# Side-chain variants of a minibinder against a DUF1569 domain-containing protein

The target is a DUF1569 domain-containing protein.

Target sequence: MKNLFDPIVLEETRQRVLDLRPESKRQWGSMDLAQTLAHCTSGVEMAMGAIHPKRAPFPASLIGVLIKPLVFRDDKPMRRNSPSSPELFSANPTELDCIRERSRLIAAIDDFASHGPEGCSQYPHPFFGPLKPEQWAILMYKHLDHHLRQFGA

Starting binder sequence: VPAKDDPGEFIFRVELRWAGLDDDEIEQLSPYLAELRRAHQAGDRARTTAAAERLLELARRIRSQ

In silico complex, binder last:
């Protein structure tokens, strides 16, 4: 399983983020690039415990726990979101907003990797419940890979 | 068709995409997701548990190809 504690995976992922530009074309979904980068940064911050969203309400929390073994079984990418959330699409950010959010994401990824397993959140994931450090690192890779593919990276 | 006015169904679809199911596979689970939601809204614990178990069994089978 690819994970962000692996230095080869980390460097590859960092380079994919750095390849994103304001002109990068969205392949699916409704978020623009700056929103997507900010969303990814929030995901990494959650993995470090800097933010800790509430558990999804039952029965979504039950489903999350039941499917958790399938999520962590292989490197299959997260499938595309349904294009059903136009409210997630906001006004176009400037090129500077994209550059700023890209830099913030790189810093967050580097912080996650540098703190290692001991820096992972002690809080449960909203869908999957408690995660081991390796599972946090796997999940962060899968989440980043999904959104990088979303913008052709 | 997206279920934008049903936050529970949107969350289930996101969870299933995390598990690596594609849109056709998720559509096969749609009646089971609907049953799970209805059983929960009715407060029927046994029915909710049964619906969750059926959903998981089908998801495992789909993942095994």
């Amino acid at each position: 399983m690819k994970n962000l504690f692996d230095p080869i995976v980390l460097e590859e992922t960092r380079q994919r983020v750095l390849d994103l530009r304001p002109e990068s074309k969205r392949q699916w979904g409704s978020m623009d690039l700056a929103q997507t980068l900010a969303h990814c940064t929030s995901g990494v911050e959650m993995a470090m415990g800097a933010i800790h969203p509430k558990r999804a309400p039952f029965p979504a929390s039950l489903i999350g726990v039941l499917i958790k073994p399938l999520v962590f079984r292989d490197d299959k990418p997260m499938r595309r979101n349904s294009p059903s959330s136009p409210e997630l699409f906001s006004a176009n950010p400037t090129e500077l907003d994209c550059i700023r959010e890209r830099s913030r994401l790189i810093a967050a990824i580097d912080d996650f990797a540098s703190h290692g397993p001991e820096g992972c959140s002690q809080y449960p994931h909203p869908f999957f419940g408690p995660l081991k450090p390796e599972q946090w690192a796997i999940l962060m890779y899968k989440h980043l890979d999904h959104h990088l593919r979303q913008f052709g990276a | 068709v997206p279920a934008k006015d049903d936050p529970g169904e949107f969350i289930f679809r996101v969870e299933l995409r995390w598990a690596g199911l594609d849109d056709d596979e998720i559509e096969q689970l749609s009646p089971y997701l609907a049953e799970l939601r209805r059983a929960h809204q009715a407060g029927d614990r046994a029915r909710t548990t049964a619906a969750a178990e059926r959903l998981l069994e089908l998801a495992r089978r789909i993942r095994s190809q």

Every structure and outcome described here comes from a model's prediction, not from an experiment.

## Candidate 1: G8->I

Evaluated with G8->I, the binder is predicted to bind far more strongly than the starting design. The start has no reliable placement on the target, whereas this candidate docks with I8, in its first helix, against target P59. Replacing glycine may both steady the helix and supply a nonpolar surface. This becomes the current lead.

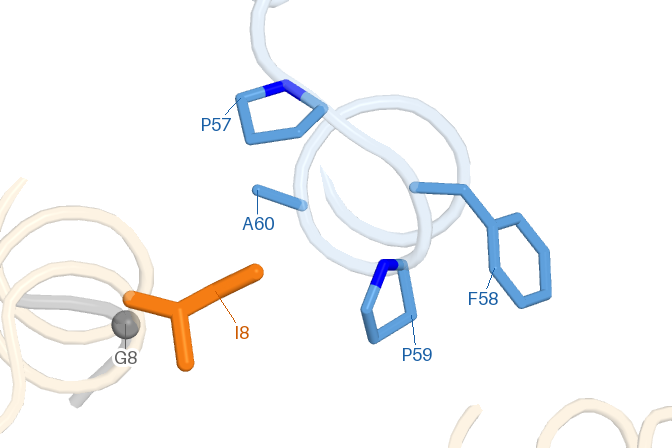
G8->I near target P57, F58, P59 and A60, with the old side chain in gray, the new one in orange and target residues in blue. Each close-up shows one of several predicted models, with close polar atoms joined by dashes; the description keeps to bonds found in a majority of the models.

## Candidate 2: A19->Y and L36->W

The model's guess is that A19->Y with L36->W greatly weakens binding. In the current lead, A19 rests against target I67 and L70, while L36, in the second helix, meets target P59 and I63. With both enlarged, no convincing complex forms. The rings may be too big for these sites, but neither mutation can be blamed alone, and both are dropped.

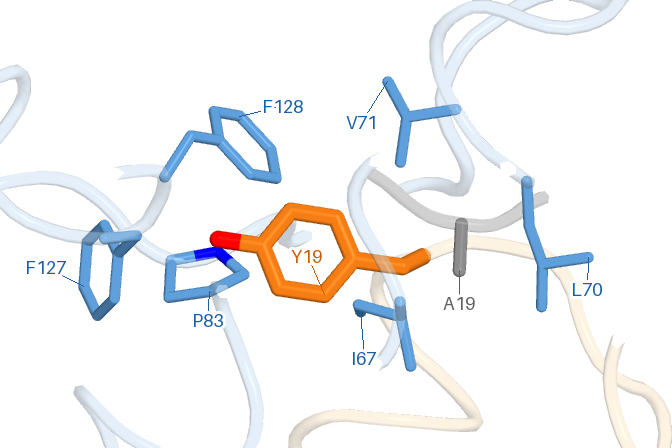
A19->Y among target residues including I67, L70, V71 and F127.

## Candidate 3: F10->W

The likely effect of F10->W is that predicted binding gets neither stronger nor weaker. Binder F10, in the first helix, has no consistent partner, while the larger tryptophan reaches P86 and L88 in a target loop. Added contact evidently need not bring added benefit. The current lead keeps F10.

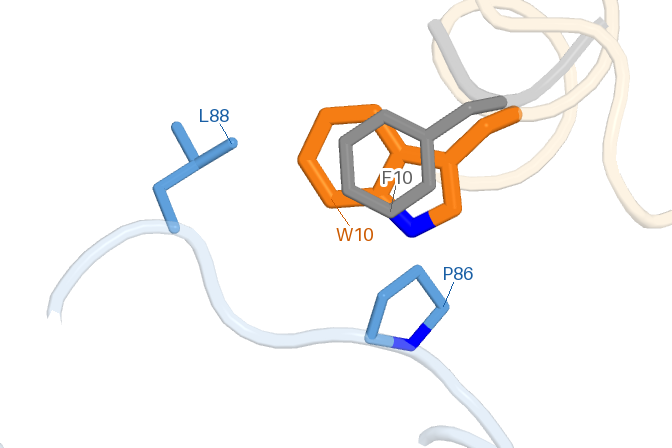
F10->W beside target P86 and L88.

## Candidate 4: A19->M and R45->I

Under A19->M and R45->I, the interface is expected to become much weaker. Beforehand, binder A19 meets target I67 and L70, and R45, in the binder's third helix, lies against target F58. Afterward, the model cannot place the binder reliably. A further setback with a larger residue at position 19 suggests limited room, though losing the long arginine could also matter. Neither mutation is kept.

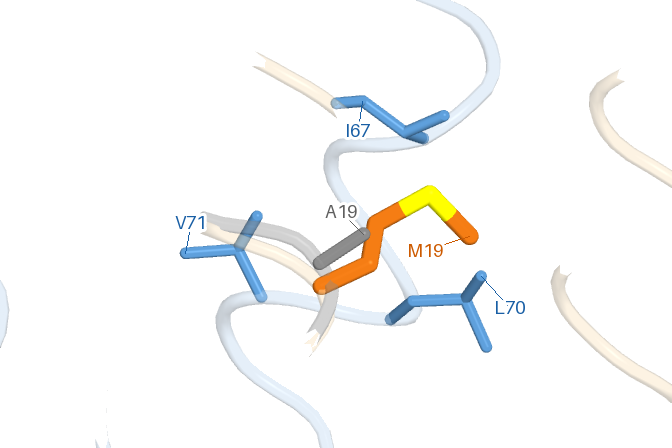
A19->M overlaid on the current lead's pose, near target I67, L70 and V71.

## Candidate 5: E15->Y and L16->K

The computed effect of E15->Y with L16->K on binding is strongly detrimental. In the first helix of the current lead, E15 touches target A60, I63, I67 and F127 and hydrogen-bonds to the backbone of target G64. Binder L16 only grazes target I67. The candidate has no dependable docked arrangement and is discarded. Its richer contacts make position 15 the likelier cause, but the pair does not separate the effects.

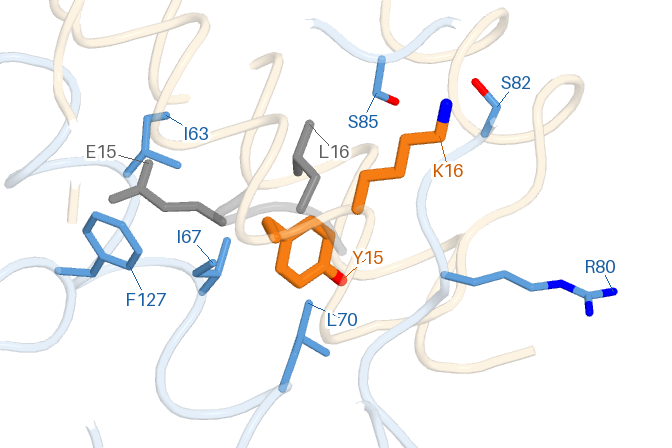
E15->Y and L16->K overlaid on the current lead's pose, with target residues including I63, I67 and F127.

## Candidate 6: W18->M

With W18->M in place, the target is predicted to be engaged less well than by the current lead. From the first helix, W18 reaches target V71, M78, F127, F128, L139, K142 and H143. Methionine retains only M78, F127 and F128, and binder I11, V14 and L36 lose contacts too. The broad indole ring may help seat this version of the binder, and W18 stays.

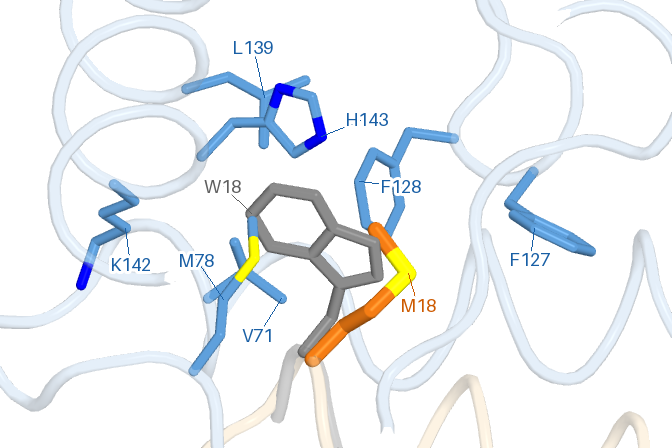
W18->M among target V71, M78, F127, F128, L139, K142 and H143.

## Candidate 7: E15->F

Evaluated with E15->F, the binder is predicted to bind far more weakly than the current lead. Phenylalanine keeps the packing against target A60, I63, I67 and F127 but cannot hydrogen-bond to target G64. Binder V14 also loses target F127, and W18 loses target L139 and K142. A nonpolar ring may sit poorly beside the target backbone and shift the helix. E15 is retained.

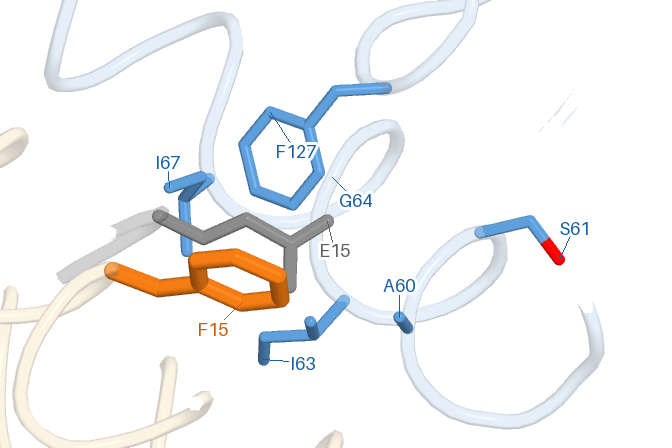
E15->F near target A60, I63, G64, I67 and F127.

## Candidate 8: R17->D and A52->F

The model's guess is that R17->D with A52->F sharply weakens binding. In the current lead, R17 of the first helix lies along target M78, R79 and N81, with a main-chain hydrogen bond to R79, and A52 of the third helix meets target L62. The candidate's placement is uncertain. Aspartate is a poor helix former and phenylalanine may crowd its site, so either could be responsible. Both are dropped.

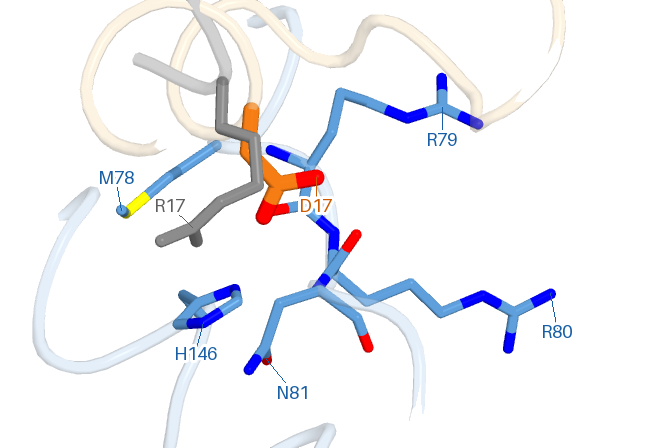
R17->D overlaid on the current lead's pose, near target M78, R79, R80 and N81.

## Candidate 9: L56->V

The likely effect of L56->V is that predicted binding gets stronger. This third-helix position touches target L66 and L70's neighbor in the helix, I67, both before and after. Elsewhere, binder I8, W18 and H40 lose contact with target P59, K142 and F58, respectively. A shorter side chain might let the helices settle more comfortably, but the contacts do not explain the gain. This becomes the current lead.

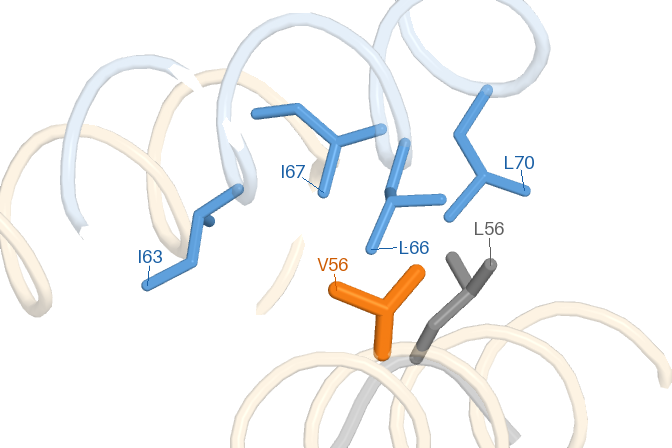
L56->V beside target I63, L66, I67 and L70.

## Candidate 10: I8->Y and A52->V

Under I8->Y and A52->V, the interface is expected to stay about as strong. Binder I8 only brushes target P57 and A60 in the current lead, while tyrosine rests on P57. Binder V52 keeps alanine's contact with target L62 and adds I63. The extra bulk seems tolerated without benefit, and neither mutation is carried forward.

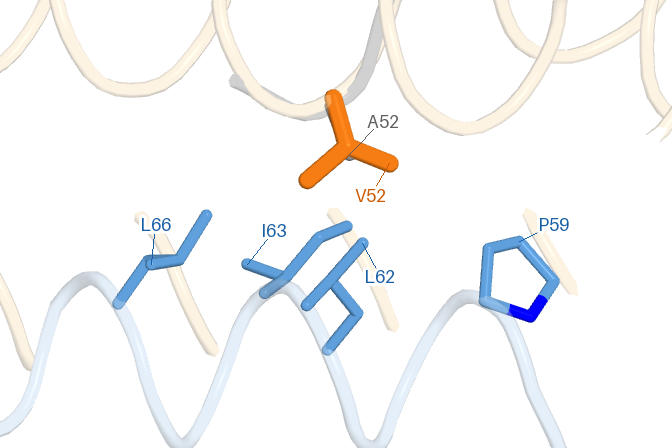
A52->V near target P59, L62, I63 and L66.

## Candidate 11: R17->E and W18->M

The computed effect of R17->E with W18->M on binding is detrimental. Binder E17 preserves the packing and main-chain hydrogen bond with target R79 but loses arginine's hydrogen bond to target N81. Binder M18 keeps target M78 and F128 and gains F127, while giving up V71, L139 and H143. Either set of losses could contribute, and the current lead stands.

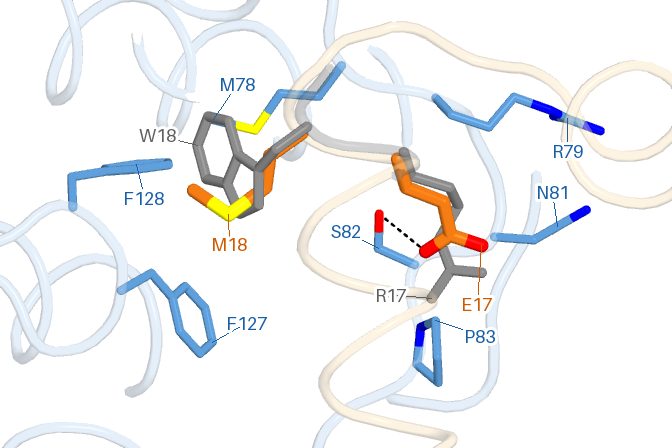
R17->E and W18->M with target residues including M78, R79, N81, F127 and F128.

## Candidate 12: E15->L and G20->Y

With E15->L and G20->Y in place, modelled engagement of the target is far worse than with the current lead. Binder L15 touches target I63, I67 and F127 but lacks the hydrogen bond to G64. In the loop after the first helix, G20 hardly reaches the target, whereas tyrosine lies against target V71, K76 and P77 and hydrogen-bonds to K142 and the backbone of V71 and K76.

Meanwhile, binder R17 loses its bond to target N81, and W18 loses target V71 and H143. The new contacts may come at the expense of more useful ones. Neither mutation is kept.

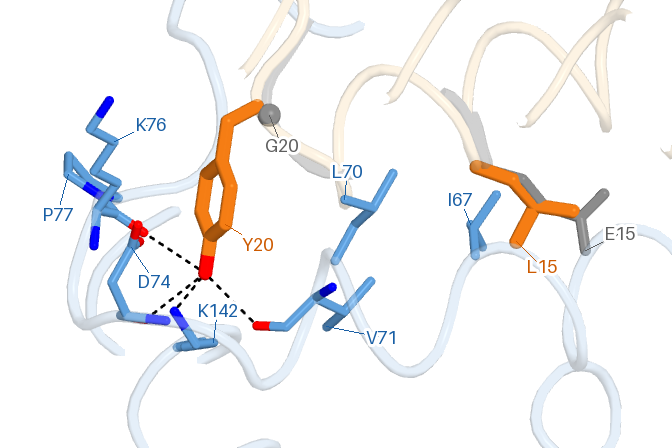
E15->L and G20->Y with target residues including I67, V71, K76, P77 and K142.

## Candidate 13: L58->E

Evaluated with L58->E, the binder is predicted to bind more weakly than the current lead. Neither residue at this third-helix position makes lasting contact with the target, although binder D23 loses its contact with target S82. The cause is unclear and may be indirect, such as a charge disturbing the binder's own packing. L58 stays.

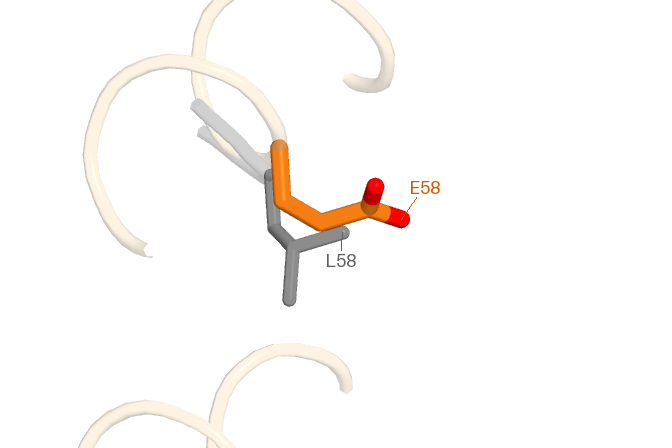
L58->E, with no target residue close enough to be drawn.

## Candidate 14: W18->M

The model's guess is that W18->M, now on a binder carrying V56, leaves binding about unchanged. Tryptophan touches target V71, M78, F128, L139 and H143, and methionine just F127 and F128, so the contacts do not explain the tolerance. The same mutation hurts in candidate 6, suggesting that its cost depends on the rest of the binder. The current lead keeps W18.

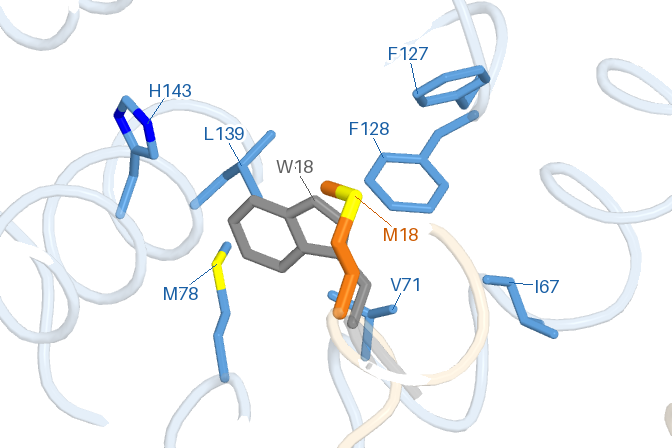
W18->M with target residues including V71, M78, F127, F128, L139 and H143.

## Candidate 15: F10->R and F12->I

The likely effect of F10->R with F12->I, both in the first helix, is that predicted binding gets stronger. Binder R10 just grazes target P86, where F10 has no regular partner. Binder I12 keeps target A60 and I63 but releases P59, which binder I8 now touches, and I11 gains target A56 and P57.

Binder W18 loses target V71, and E15 loses both target A60 and its hydrogen bond to G64, so that bond appears dispensable here. The helix may be reseating, though neither mutation can be credited alone. Both enter the current lead.

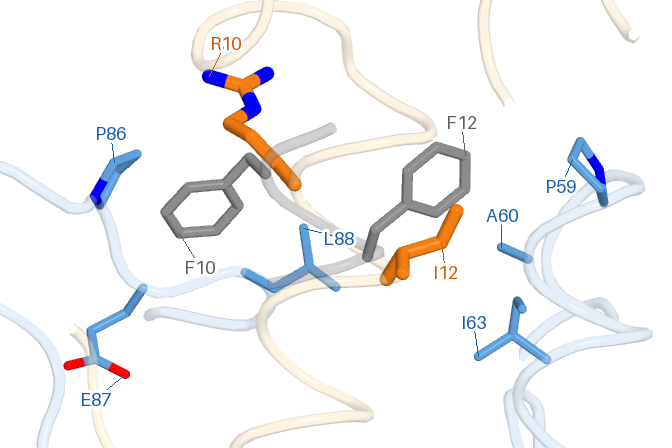
F10->R and F12->I near target P59, A60, I63, P86, E87 and L88.

## Candidate 16: A59->F

Under A59->F, the interface is expected to become much weaker. Binder A59, in the third helix, lightly touches target I67 and L70. Phenylalanine presses against L70, but binder A19 and R63 lose that same residue, and R17 stops packing against target R79. Despite a new hydrogen bond from binder D23 to target S82, the ring seems to act as a wedge. A59 stays.

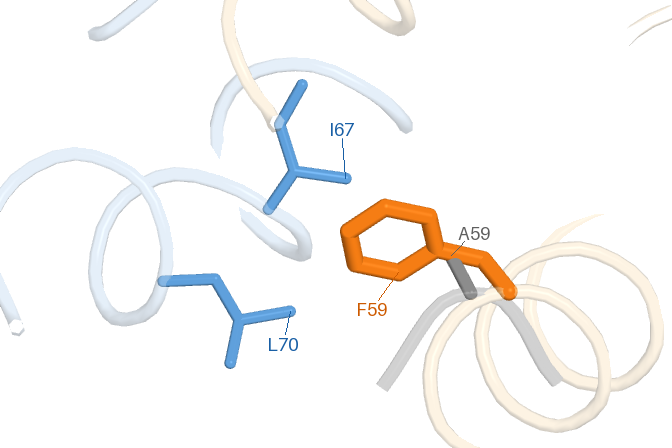
A59->F beside target I67 and L70.

## Candidate 17: R17->E

The computed effect of R17->E on binding is about neutral. Glutamate trades packing against target R79 and N81 for M78, while the main-chain hydrogen bond to R79 survives. That bond needs no particular side chain, which may explain the tolerance. Context seems to matter, however, since this mutation is all that separates the weaker candidate 11 from the neutral candidate 14. R17 is retained.

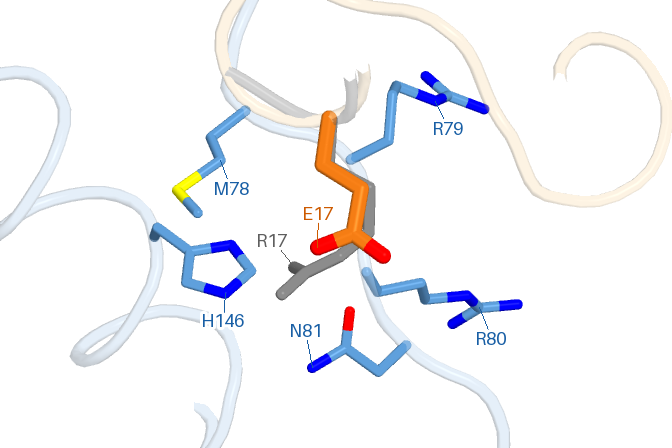
R17->E near target M78, R79, R80, N81 and H146.

## The design with G8->I, F10->R, F12->I and L56->V

Candidate 15 is the best overall. It is predicted to bind far more strongly than the start, and its interface is modelled with confidence.

Final binder sequence: VPAKDDPIERIIRVELRWAGLDDDEIEQLSPYLAELRRAHQAGDRARTTAAAERLVELARRIRSQ

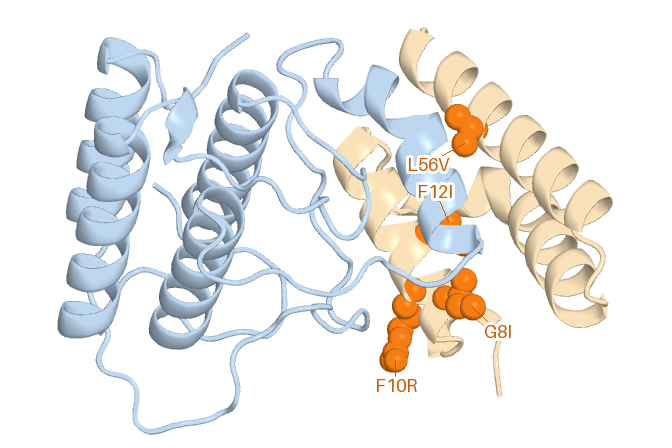
The whole final complex, with the target in pale blue, the binder in pale orange and side chains that differ from the start as orange spheres.

## What this target wants from a binder

The predictions favor a largely nonpolar face against the target stretch from F58 to L70. In the binder's first helix, isoleucines at 8, 11 and 12 cover the region around target P59, A60 and I63, while V14 and E15 meet target F127. Binder W18 reaches the site around target M78, F127 and F128, where methionine at best matches it. Binder L36, H40, R45 and T48 gather around target F58 and P59, and A52, L55 and V56 follow the target helix, with valine preferred to leucine at 56.

Polar contacts complete the modelled interface. The backbone of binder R17 bonds to target R79, D23 bonds to the backbone of target S82, and R63 forms a salt bridge with target D74, although it also lies near the positively charged target R73 and K76.

The predictions favor keeping binder E15, L58 and a small residue at 59. They also argue for alanine at 19 and against aromatic rings at 20, 36 and 52, with less certainty because that evidence comes from paired mutations. Above all, they discourage adding bulk merely to gain contacts, especially where it displaces those of neighboring residues.